A glutamate in one strand of the target anchored the starting interface, hydrogen bonding to side chains from both the framework and the loops of a nanobody. The target was translation initiation factor IF-2 from Alphaproteobacteria, possibly a single domain of it. All structures and effects described here came from prediction, and binding was never measured.

Target sequence: MIYDLLDEIRAAMAGQLGPEYFETVVGRAEVREVFSAGKHGKAAGLLVTEGYIKKDLRARLTRDDVIIYNGKIASLRRFKDDVAEVRAGLECGVTFEGSTDIKAGDFLETFEVEERARTL

Starting nanobody: QVQLVESGGGLVQAGGSLRLSCAASGSPLSDYNPGWYRQAPGKERELVAAIYRVGDSTYYADSVKGRFTISRDNAKNTVYLQMNSLKPEDTAVYYCAANSFEEMEQYWGQGTQVTVSS

This is the structural model for those sequences.
Amino acid sequence: MIYDLLDEIRAAMAGQLGPEYFETVVGRAEVREVFSAGKHGKAAGLLVTEGYIKKDLRARLTRDDVIIYNGKIASLRRFKDDVAEVRAGLECGVTFEGSTDIKAGDFLETFEVEERARTL
Amino acid sequence: QVQLVESGGGLVQAGGSLRLSCAASGSPLSDYNPGWYRQAPGKERELVAAIYRVGDSTYYADSVKGRFTISRDNAKNTVYLQMNSLKPEDTAVYYCAANSFEEMEQYWGQGTQVTVSS
């Protein structure tokens, strides 16, 4: 009886806290060059160093171990081609959703976010 | 547009050295991010080394770090790959590329064969 009540309280508390979010890093890249993408702002010329970069993934930029941007990749190209994915060892150009101050030497991580029900 | 011509490939024994050259014409190489790629039989073309116009920073594939050095001489409009301590695994056709993000183009040479015998 008492243990059943405690379980019900834990379940109610977990529901009240909302879901948990888990990040899985799927790629890393280094910004080698920055240039103007016209009215779309700045684009980053990347070298993919680990894993992969996909359009619509979440991305964060780090400068001197400080996260300076956390958002989504808006476009992904290899030169003239719009592409869905670029793997390690390849260069690509990206734009980000929103505004950000991109500099050569910034590090990029791409990640997926999984929403899970919270447990206590 | 830039045209690229590689030279300096050949047959060399393991442990030896080669220096590849890539002469550019038609445009200044300083407007590009040049690089060396290689393709062994049955494998995909892979980036080996690159030098970037911003800050002259470099990249090397893990398999060649410490053995290969990319450099450029803008006065000669040429990029080089110094390959030391060569291994049979380095056997491939080596391609020079000149990349421009602003032009959205990647220009290639015709390639030069490097063969490393044991």

With residues numbered sequentially along each chain, that glutamate was the target's Glu91, and its binder partners were framework Tyr37, Tyr52 in CDR2 and Asn99 in CDR3. CDR2 also met the target's Arg32, Glu33, Leu47 and Ala104, while CDR3 reached its Phe35, Phe79 and Lys80. Each step was compared with the reference, the best design up to that point, and its replacements were discarded unless stated otherwise.

## Step 1: positions 104 and 105

With Met104→Ala + Glu105→Ile, predicted binding deteriorated sharply relative to the reference. In CDR3, Met104 had packed against the target's Phe79, and Glu105 had formed a salt bridge with its Lys80. The variant could not be placed on the target with confidence. Alanine has little reach and isoleucine no charge, so either loss could have contributed.

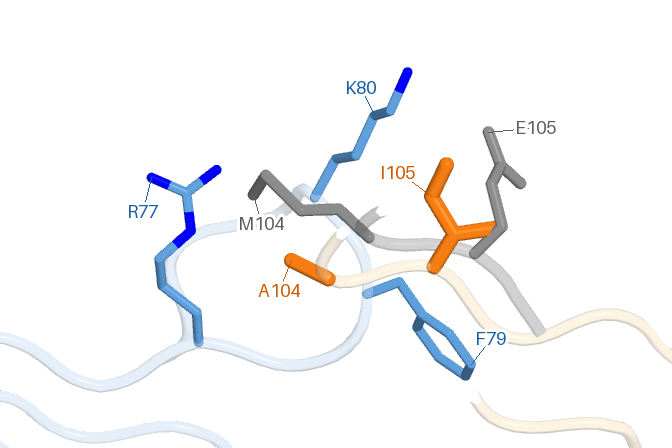
Met104→Ala + Glu105→Ile near Arg77, Phe79 and Lys80, with old side chains in gray, new ones in orange and target residues in blue. Each close-up shows one of several predicted models, with close polar atoms joined by dashes; the text counts only contacts that most of the models share.

## Step 2: positions 99 and 101

Asn99→Lys + Phe101→Ile, both in CDR3, disfavored binding in the model. Asn99 had hydrogen bonded to the target's Glu91 and lain against its Phe79, while Phe101 had rested on its Phe35. No reliable complex emerged. Lysine could in principle pair with Glu91, but that possibility did not rescue a variant that had also lost an aromatic ring.

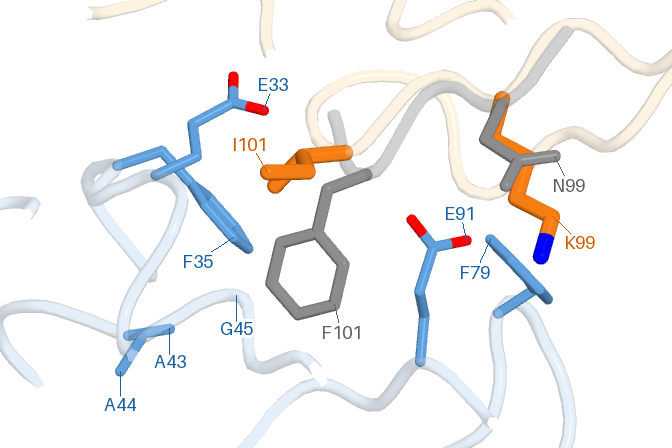
Asn99→Lys + Phe101→Ile laid onto the reference pose, near the target's Phe35, Phe79 and Glu91.

## Step 3: positions 56, 99 and 104

In this binder, Asp56→Gly + Asn99→Ser + Met104→Ser greatly reduced predicted binding. Asp56 in CDR2 had made no stable contact, whereas Asn99 and Met104 had both touched the target's Phe79. The variant's position was uncertain, possibly because the small serines left that ring poorly covered.

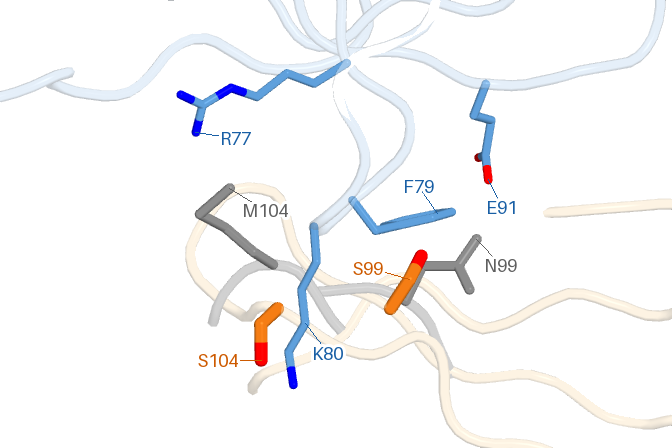
Asn99→Ser + Met104→Ser laid onto the reference pose, near the target's Arg77, Phe79 and Glu91.

## Step 4: positions 99, 104 and 106

When Asn99→Thr + Met104→Gly + Gln106→Arg was introduced, modelled binding declined. The original CDR3 side chains had all packed against the target's Phe79, and no dependable arrangement replaced theirs. Glycine removed a side chain entirely, and arginine brought positive charge toward a region containing the target's Arg77 and Lys80, either of which may have been unfavorable.

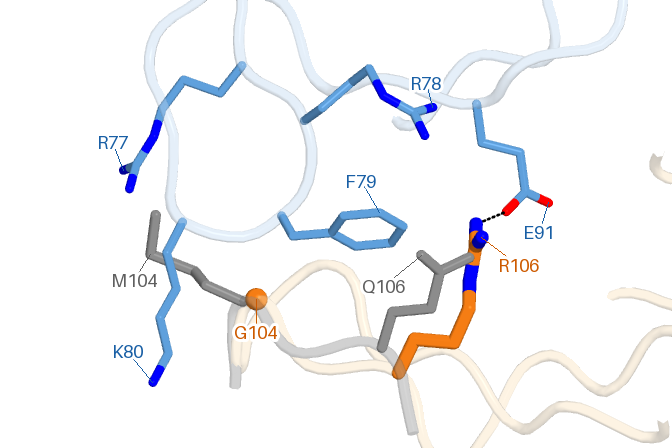
Met104→Gly + Gln106→Arg near the target's Arg77, Phe79 and Lys80.

## Step 5: positions 57, 104 and 105

Much weaker binding was computed for Ser57→Asp + Met104→Gln + Glu105→Tyr. Ser57 in CDR2 had hydrogen bonded to the target's Arg32, and the CDR3 pair had engaged its Phe79 and Lys80. The model settled on no clear binding mode. Aspartate might have complemented Arg32, but tyrosine could not preserve the salt bridge to Lys80.

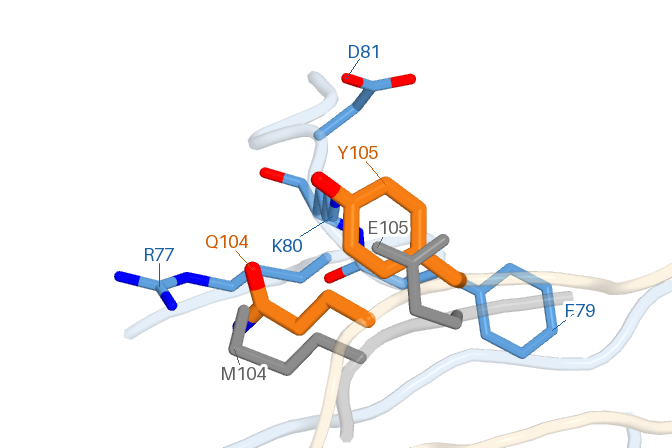
Met104→Gln + Glu105→Tyr laid onto the reference pose, near the target's Arg77, Phe79 and Lys80.

## Step 6: positions 57 and 101

Introduced into this binder, Ser57→Asp + Phe101→Tyr was a setback for predicted binding. Neither the Ser57 hydrogen bond to the target's Arg32 nor the Phe101 contact with its Phe35 could be followed into the poorly defined complex. Tyrosine adds only a hydroxyl, suggesting a tight or nonpolar space around the ring, although the aspartate could equally have been responsible.

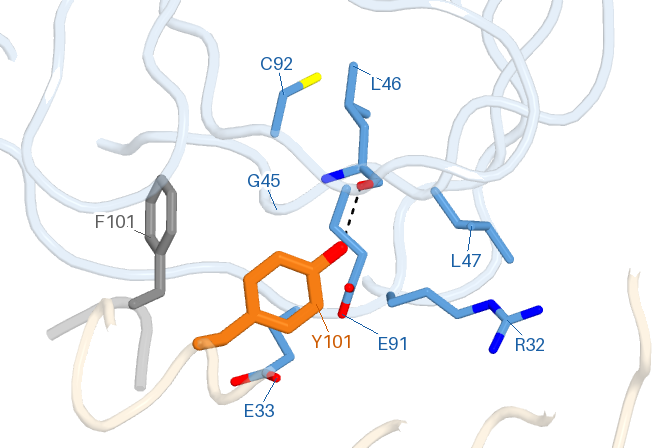
Phe101→Tyr near the target's Arg32, Glu33, Gly45 and Glu91.

## Step 7: positions 33 and 54

For Asn33→Asp + Val54→Thr, predicted binding fell far below that of the reference. Asn33 in CDR1 had hydrogen bonded to the target's Glu33, and Val54 in CDR2 had packed against its Ala104. The variant lacked a trustworthy placement. Aspartate probably set like charges against each other, while threonine made a nonpolar contact more polar.

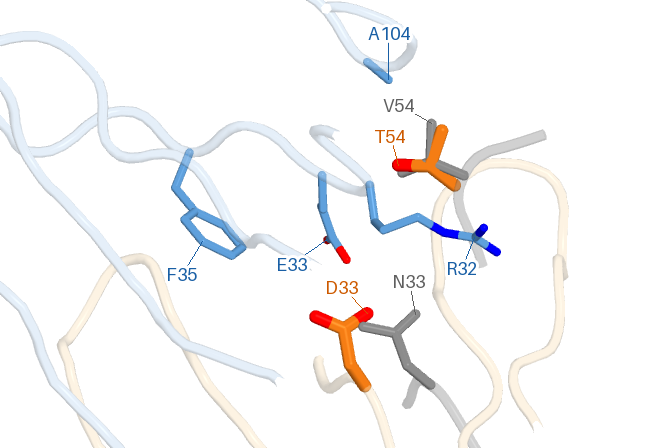
Asn33→Asp + Val54→Thr near the target's Arg32, Glu33 and Ala104.

## Step 8: positions 100 and 106

Within CDR3, Ser100→Val + Gln106→Trp strongly disfavored modelled binding. Ser100 had only grazed the target's Phe79, while Gln106 had packed against it. Both replacements added hydrophobic bulk, yet the complex became uncertain. The large indole may not have fitted, or the branched valine may have disturbed the loop.

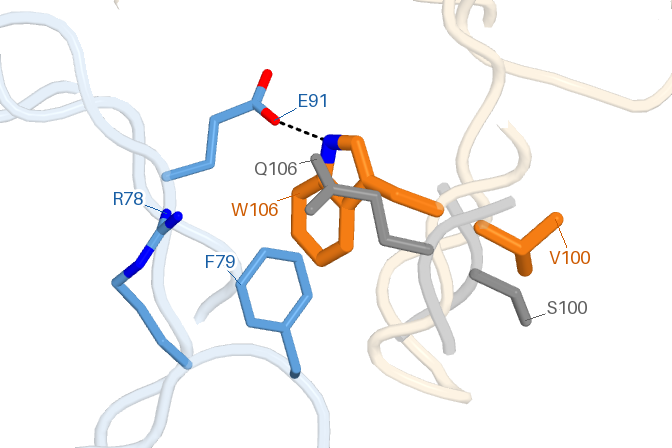
Ser100→Val + Gln106→Trp near the target's Arg78, Phe79 and Glu91.

## Step 9: positions 54, 58 and 100

In this binder, Val54→Ser + Thr58→Ile + Ser100→Gly reduced predicted binding. Thr58 in CDR2 and Ser100 in CDR3 had merely brushed the target's Arg32 and Phe79, respectively. The clearest contact at stake was between Val54 and the target's Ala104, which serine would cover less well. Without a reliable structure, that explanation remained tentative.

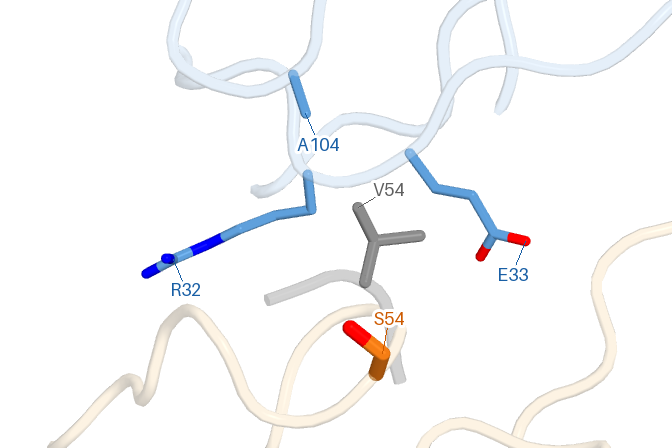
Val54→Ser laid onto the reference pose, near the target's Arg32, Glu33 and Ala104.

## Step 10: positions 33 and 101

When Asn33→Gln + Phe101→Asn entered the reference, computed binding declined steeply, and no convincing complex was found. Glutamine kept the amide that had bonded to the target's Glu33 but extended it, perhaps spoiling the geometry. Asparagine offered little of the nonpolar surface that Phe101 had presented to the target's Phe35.

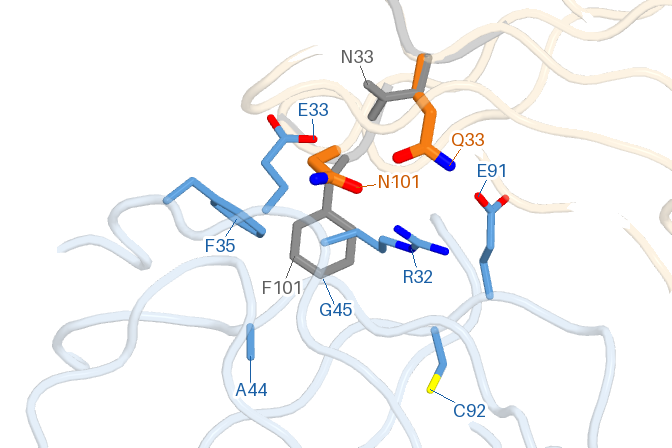
Asn33→Gln + Phe101→Asn laid onto the reference pose, near the target's Glu33, Phe35 and Glu91.

## Step 11: positions 55 and 99

Tighter binding was computed for Gly55→Arg + Asn99→Leu, and this variant became the reference. In CDR2, Arg55 reached the target's Ala104, where glycine had made no lasting contact. In CDR3, Leu99 gave up the hydrogen bond to the target's Glu91 but packed against both that residue and Phe79. The binder's Val54 also gained contact with the target's Glu33, and Met104 with its Phe35.

Leucine is close to asparagine in size, so a nonpolar fit may have suited position 99 better than the polar or charged side chains tried there. Its share could not be separated from that of Arg55.

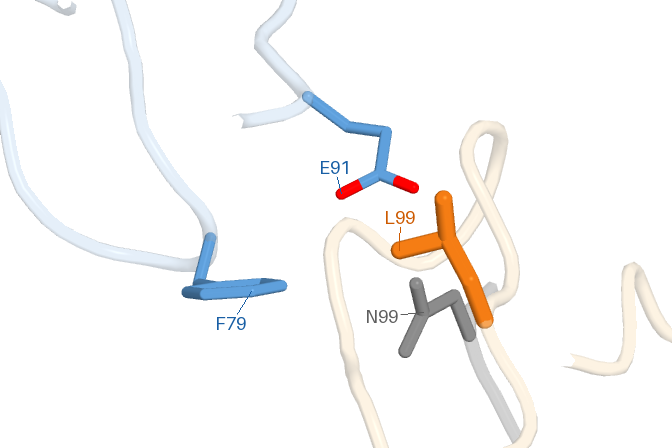
Asn99→Leu beside the target's Phe79 and Glu91.

## Step 12: positions 52 and 101

Introduced into the new reference, Tyr52→Phe + Phe101→Lys was a major setback for predicted binding. Tyr52 had lain against the target's Arg32 and Leu47 and hydrogen bonded to its Glu91. Phe101 by then contacted the target's Arg32, Glu33, Phe35, Gly45 and Glu91. The variant was not confidently positioned, plausibly because it lacked both the tyrosine hydroxyl and the ring that spanned this surface.

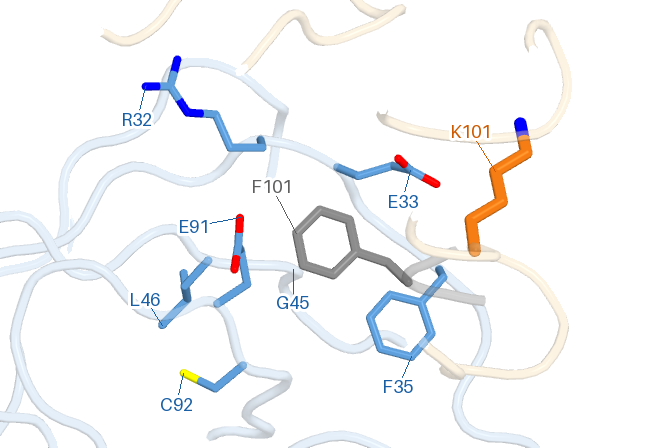
Phe101→Lys laid onto the reference pose, near the target's Glu33, Phe35, Gly45 and Glu91.

## Step 13: positions 102 and 106

With Glu102→Ala + Gln106→Leu, predicted binding improved, and both CDR3 replacements were carried forward. Glu102 had packed against the target's Phe35, whereas alanine only skimmed Phe35 and Glu33. Leu106 retained the contact with the target's Phe79. Leucine may have matched that ring better, and removing a carboxylate near Glu33 may have eased repulsion, but the contacts alone did not explain the gain.

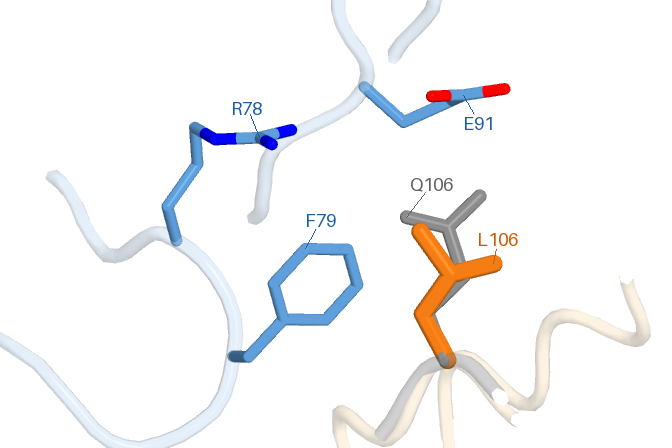
Gln106→Leu near the target's Arg78, Phe79 and Glu91.

## Step 14: positions 101 and 106

Phe101→Gly + Leu106→Pro, within CDR3, heavily disfavored binding in the model and left the complex ill defined. Glycine removed the ring that had rested on the target's Glu33, Phe35, Gly45 and Glu91. Proline displaced the leucine against the target's Phe79 and may also have distorted the binder's backbone.

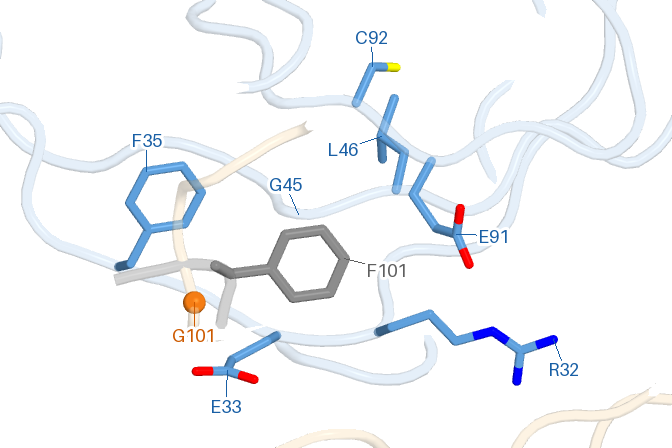
Phe101→Gly laid onto the reference pose, near the target's Glu33, Phe35, Gly45 and Glu91.

## Step 15: positions 54 and 106

In this binder, Val54→Glu + Leu106→Ile reduced predicted binding. Glu54 kept valine's contacts with the target's Glu33 and Ala104 and added a hydrogen bond to the backbone of its Val34. Ile106 still packed against the target's Phe79, but the binder's Arg55 lost a contact with the target's Gly105. The new bond may have been outweighed by placing an acid beside Glu33, or by isoleucine's different branching.

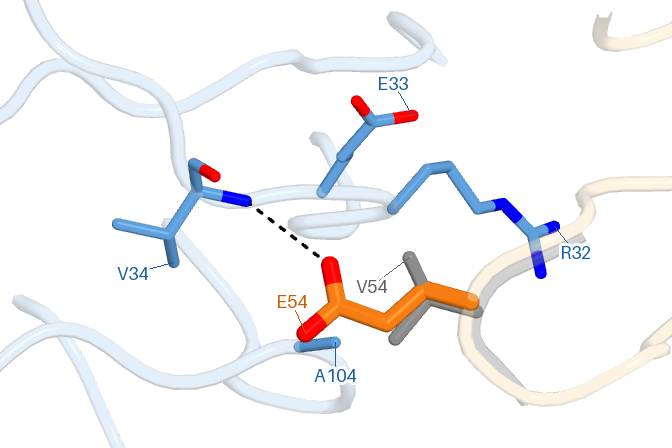
Val54→Glu near the target's Glu33, Val34 and Ala104.

## Step 16: positions 52 and 104

When Tyr52→Arg + Met104→Trp was introduced, modelled binding dropped sharply, with no credible placement on the target. Arginine might have paired with the target's Glu91, but it removed Tyr52's ring and put positive charge next to the target's Arg32. Rigid tryptophan may have been too bulky where flexible Met104 had fitted against the target's Phe35, Arg78 and Phe79.

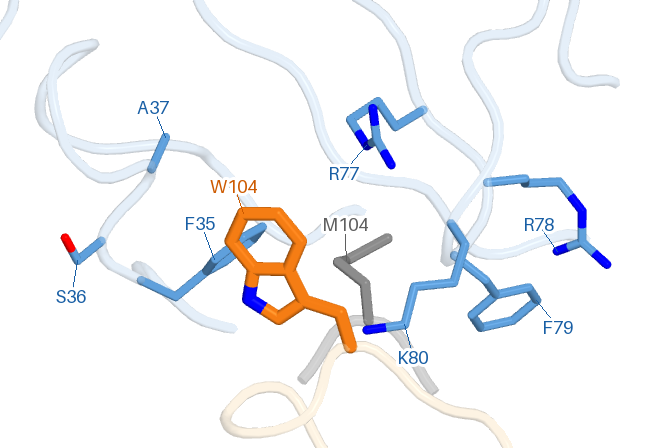
Met104→Trp laid onto the reference pose, near the target's Phe35, Arg77, Arg78 and Phe79.

## Step 17: positions 31, 58 and 104

Asp31→Asn + Thr58→Gln + Met104→Glu was computed to bind more tightly and became the reference. Position 31 in CDR1 made no stable contact before or after, and position 58 in CDR2 lost its marginal contact with the target's Arg32. Glu104 no longer packed against the target's Arg78, but stayed against Phe35 and Phe79 and formed a salt bridge with Arg77.

That bridge was the likeliest source of the gain, although it was not isolated. Glutamate combines methionine-like reach with a negative charge, which the glutamine and other replacements tried at this position lacked.

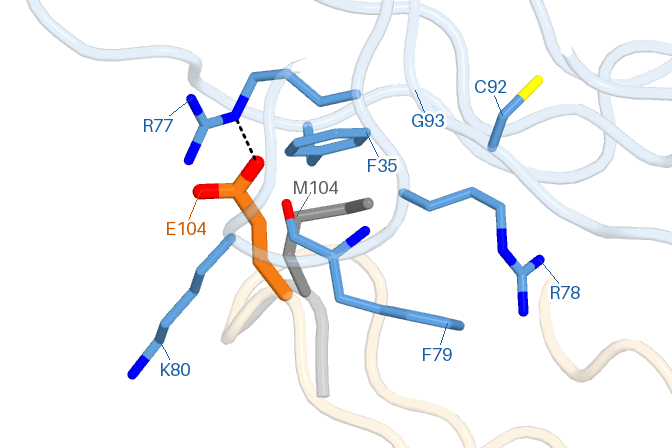
Met104→Glu near the target's Phe35, Arg77 and Phe79.

## Step 18: positions 59 and 101

Introduced into this binder, Tyr59→Val + Phe101→Trp was a severe setback for predicted binding. Tyr59 in CDR2 had packed against the target's Leu47, which valine might not reach. Tryptophan preserved aromatic character but may have overfilled Phe101's place against the target's Phe35 and Gly45. The resulting complex was too uncertain to distinguish these causes.

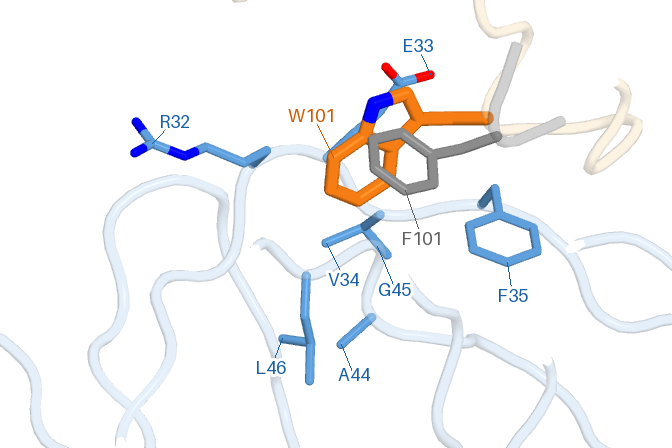
Phe101→Trp laid onto the reference pose, near the target's Arg32, Glu33, Phe35 and Gly45.

## Step 19: positions 53 and 54

For Arg53→Thr + Val54→Ser, predicted binding deteriorated greatly. In CDR2, Arg53 had formed a salt bridge with the target's Glu33, and Val54 had packed against its Glu33 and Ala104. The variant had no well-supported binding mode, consistent with short, neutral hydroxyl side chains supplying neither the charge nor the nonpolar surface.

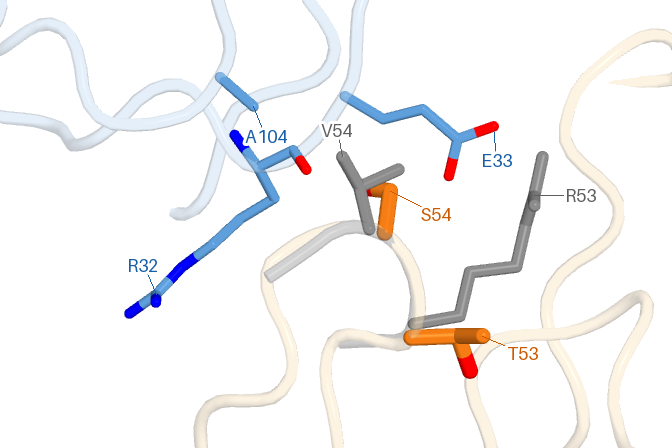
Arg53→Thr + Val54→Ser laid onto the reference pose, near the target's Arg32, Glu33 and Ala104.

## The final design and the target's preferences

The best design was that of step 17, carrying Asp31→Asn + Gly55→Arg + Thr58→Gln + Asn99→Leu + Glu102→Ala + Met104→Glu + Gln106→Leu. It was predicted to bind far better than the starting nanobody, with moderate confidence in its interface.

Final nanobody: QVQLVESGGGLVQAGGSLRLSCAASGSPLSNYNPGWYRQAPGKERELVAAIYRVRDSQYYADSVKGRFTISRDNAKNTVYLQMNSLKPEDTAVYYCAALSFAEEELYWGQGTQVTVSS

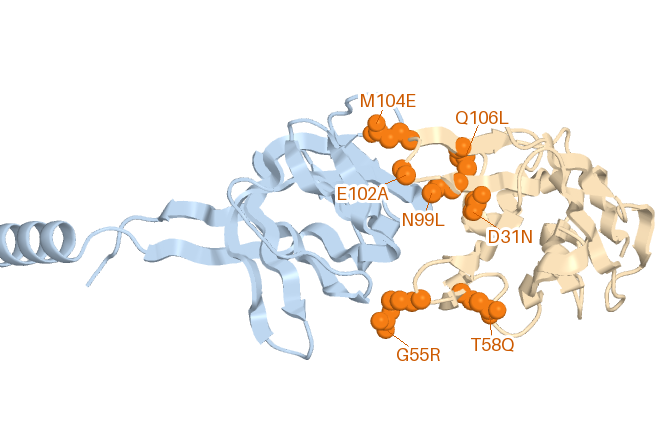
The final complex, with the target in pale blue, the binder in pale orange and side chains that differ from the start as orange spheres.

Because replacements were always tested together, preferences at single positions remained inferences. In CDR3, the predictions favored leucines at 99 and 106 against the target's Phe79, and glutamates at 104 and 105 paired with its Arg77 and Lys80. They also favored phenylalanine at 101, against the target's Phe35 and Gly45, since every variant that replaced it fared worse.

Elsewhere, the favored designs kept the binder's Tyr37 and Tyr52 hydrogen bonded to the target's Glu91, and met the target's Glu33 with a short amide at 33 and arginine at 53. The binder's Ser57 bonded to the target's Arg32, and Tyr59 covered its Leu47. Nonpolar Val54 and long Arg55 lay against the target's loop at Ala104.

The predictions argued against acids at binder positions 33 and 54 near the target's Glu33, polar replacements for Val54, very small side chains at 104, and tryptophan at 101, 104 or 106. Overall, they favored moderately sized nonpolar groups against the target's phenylalanines, with complementary charges alongside.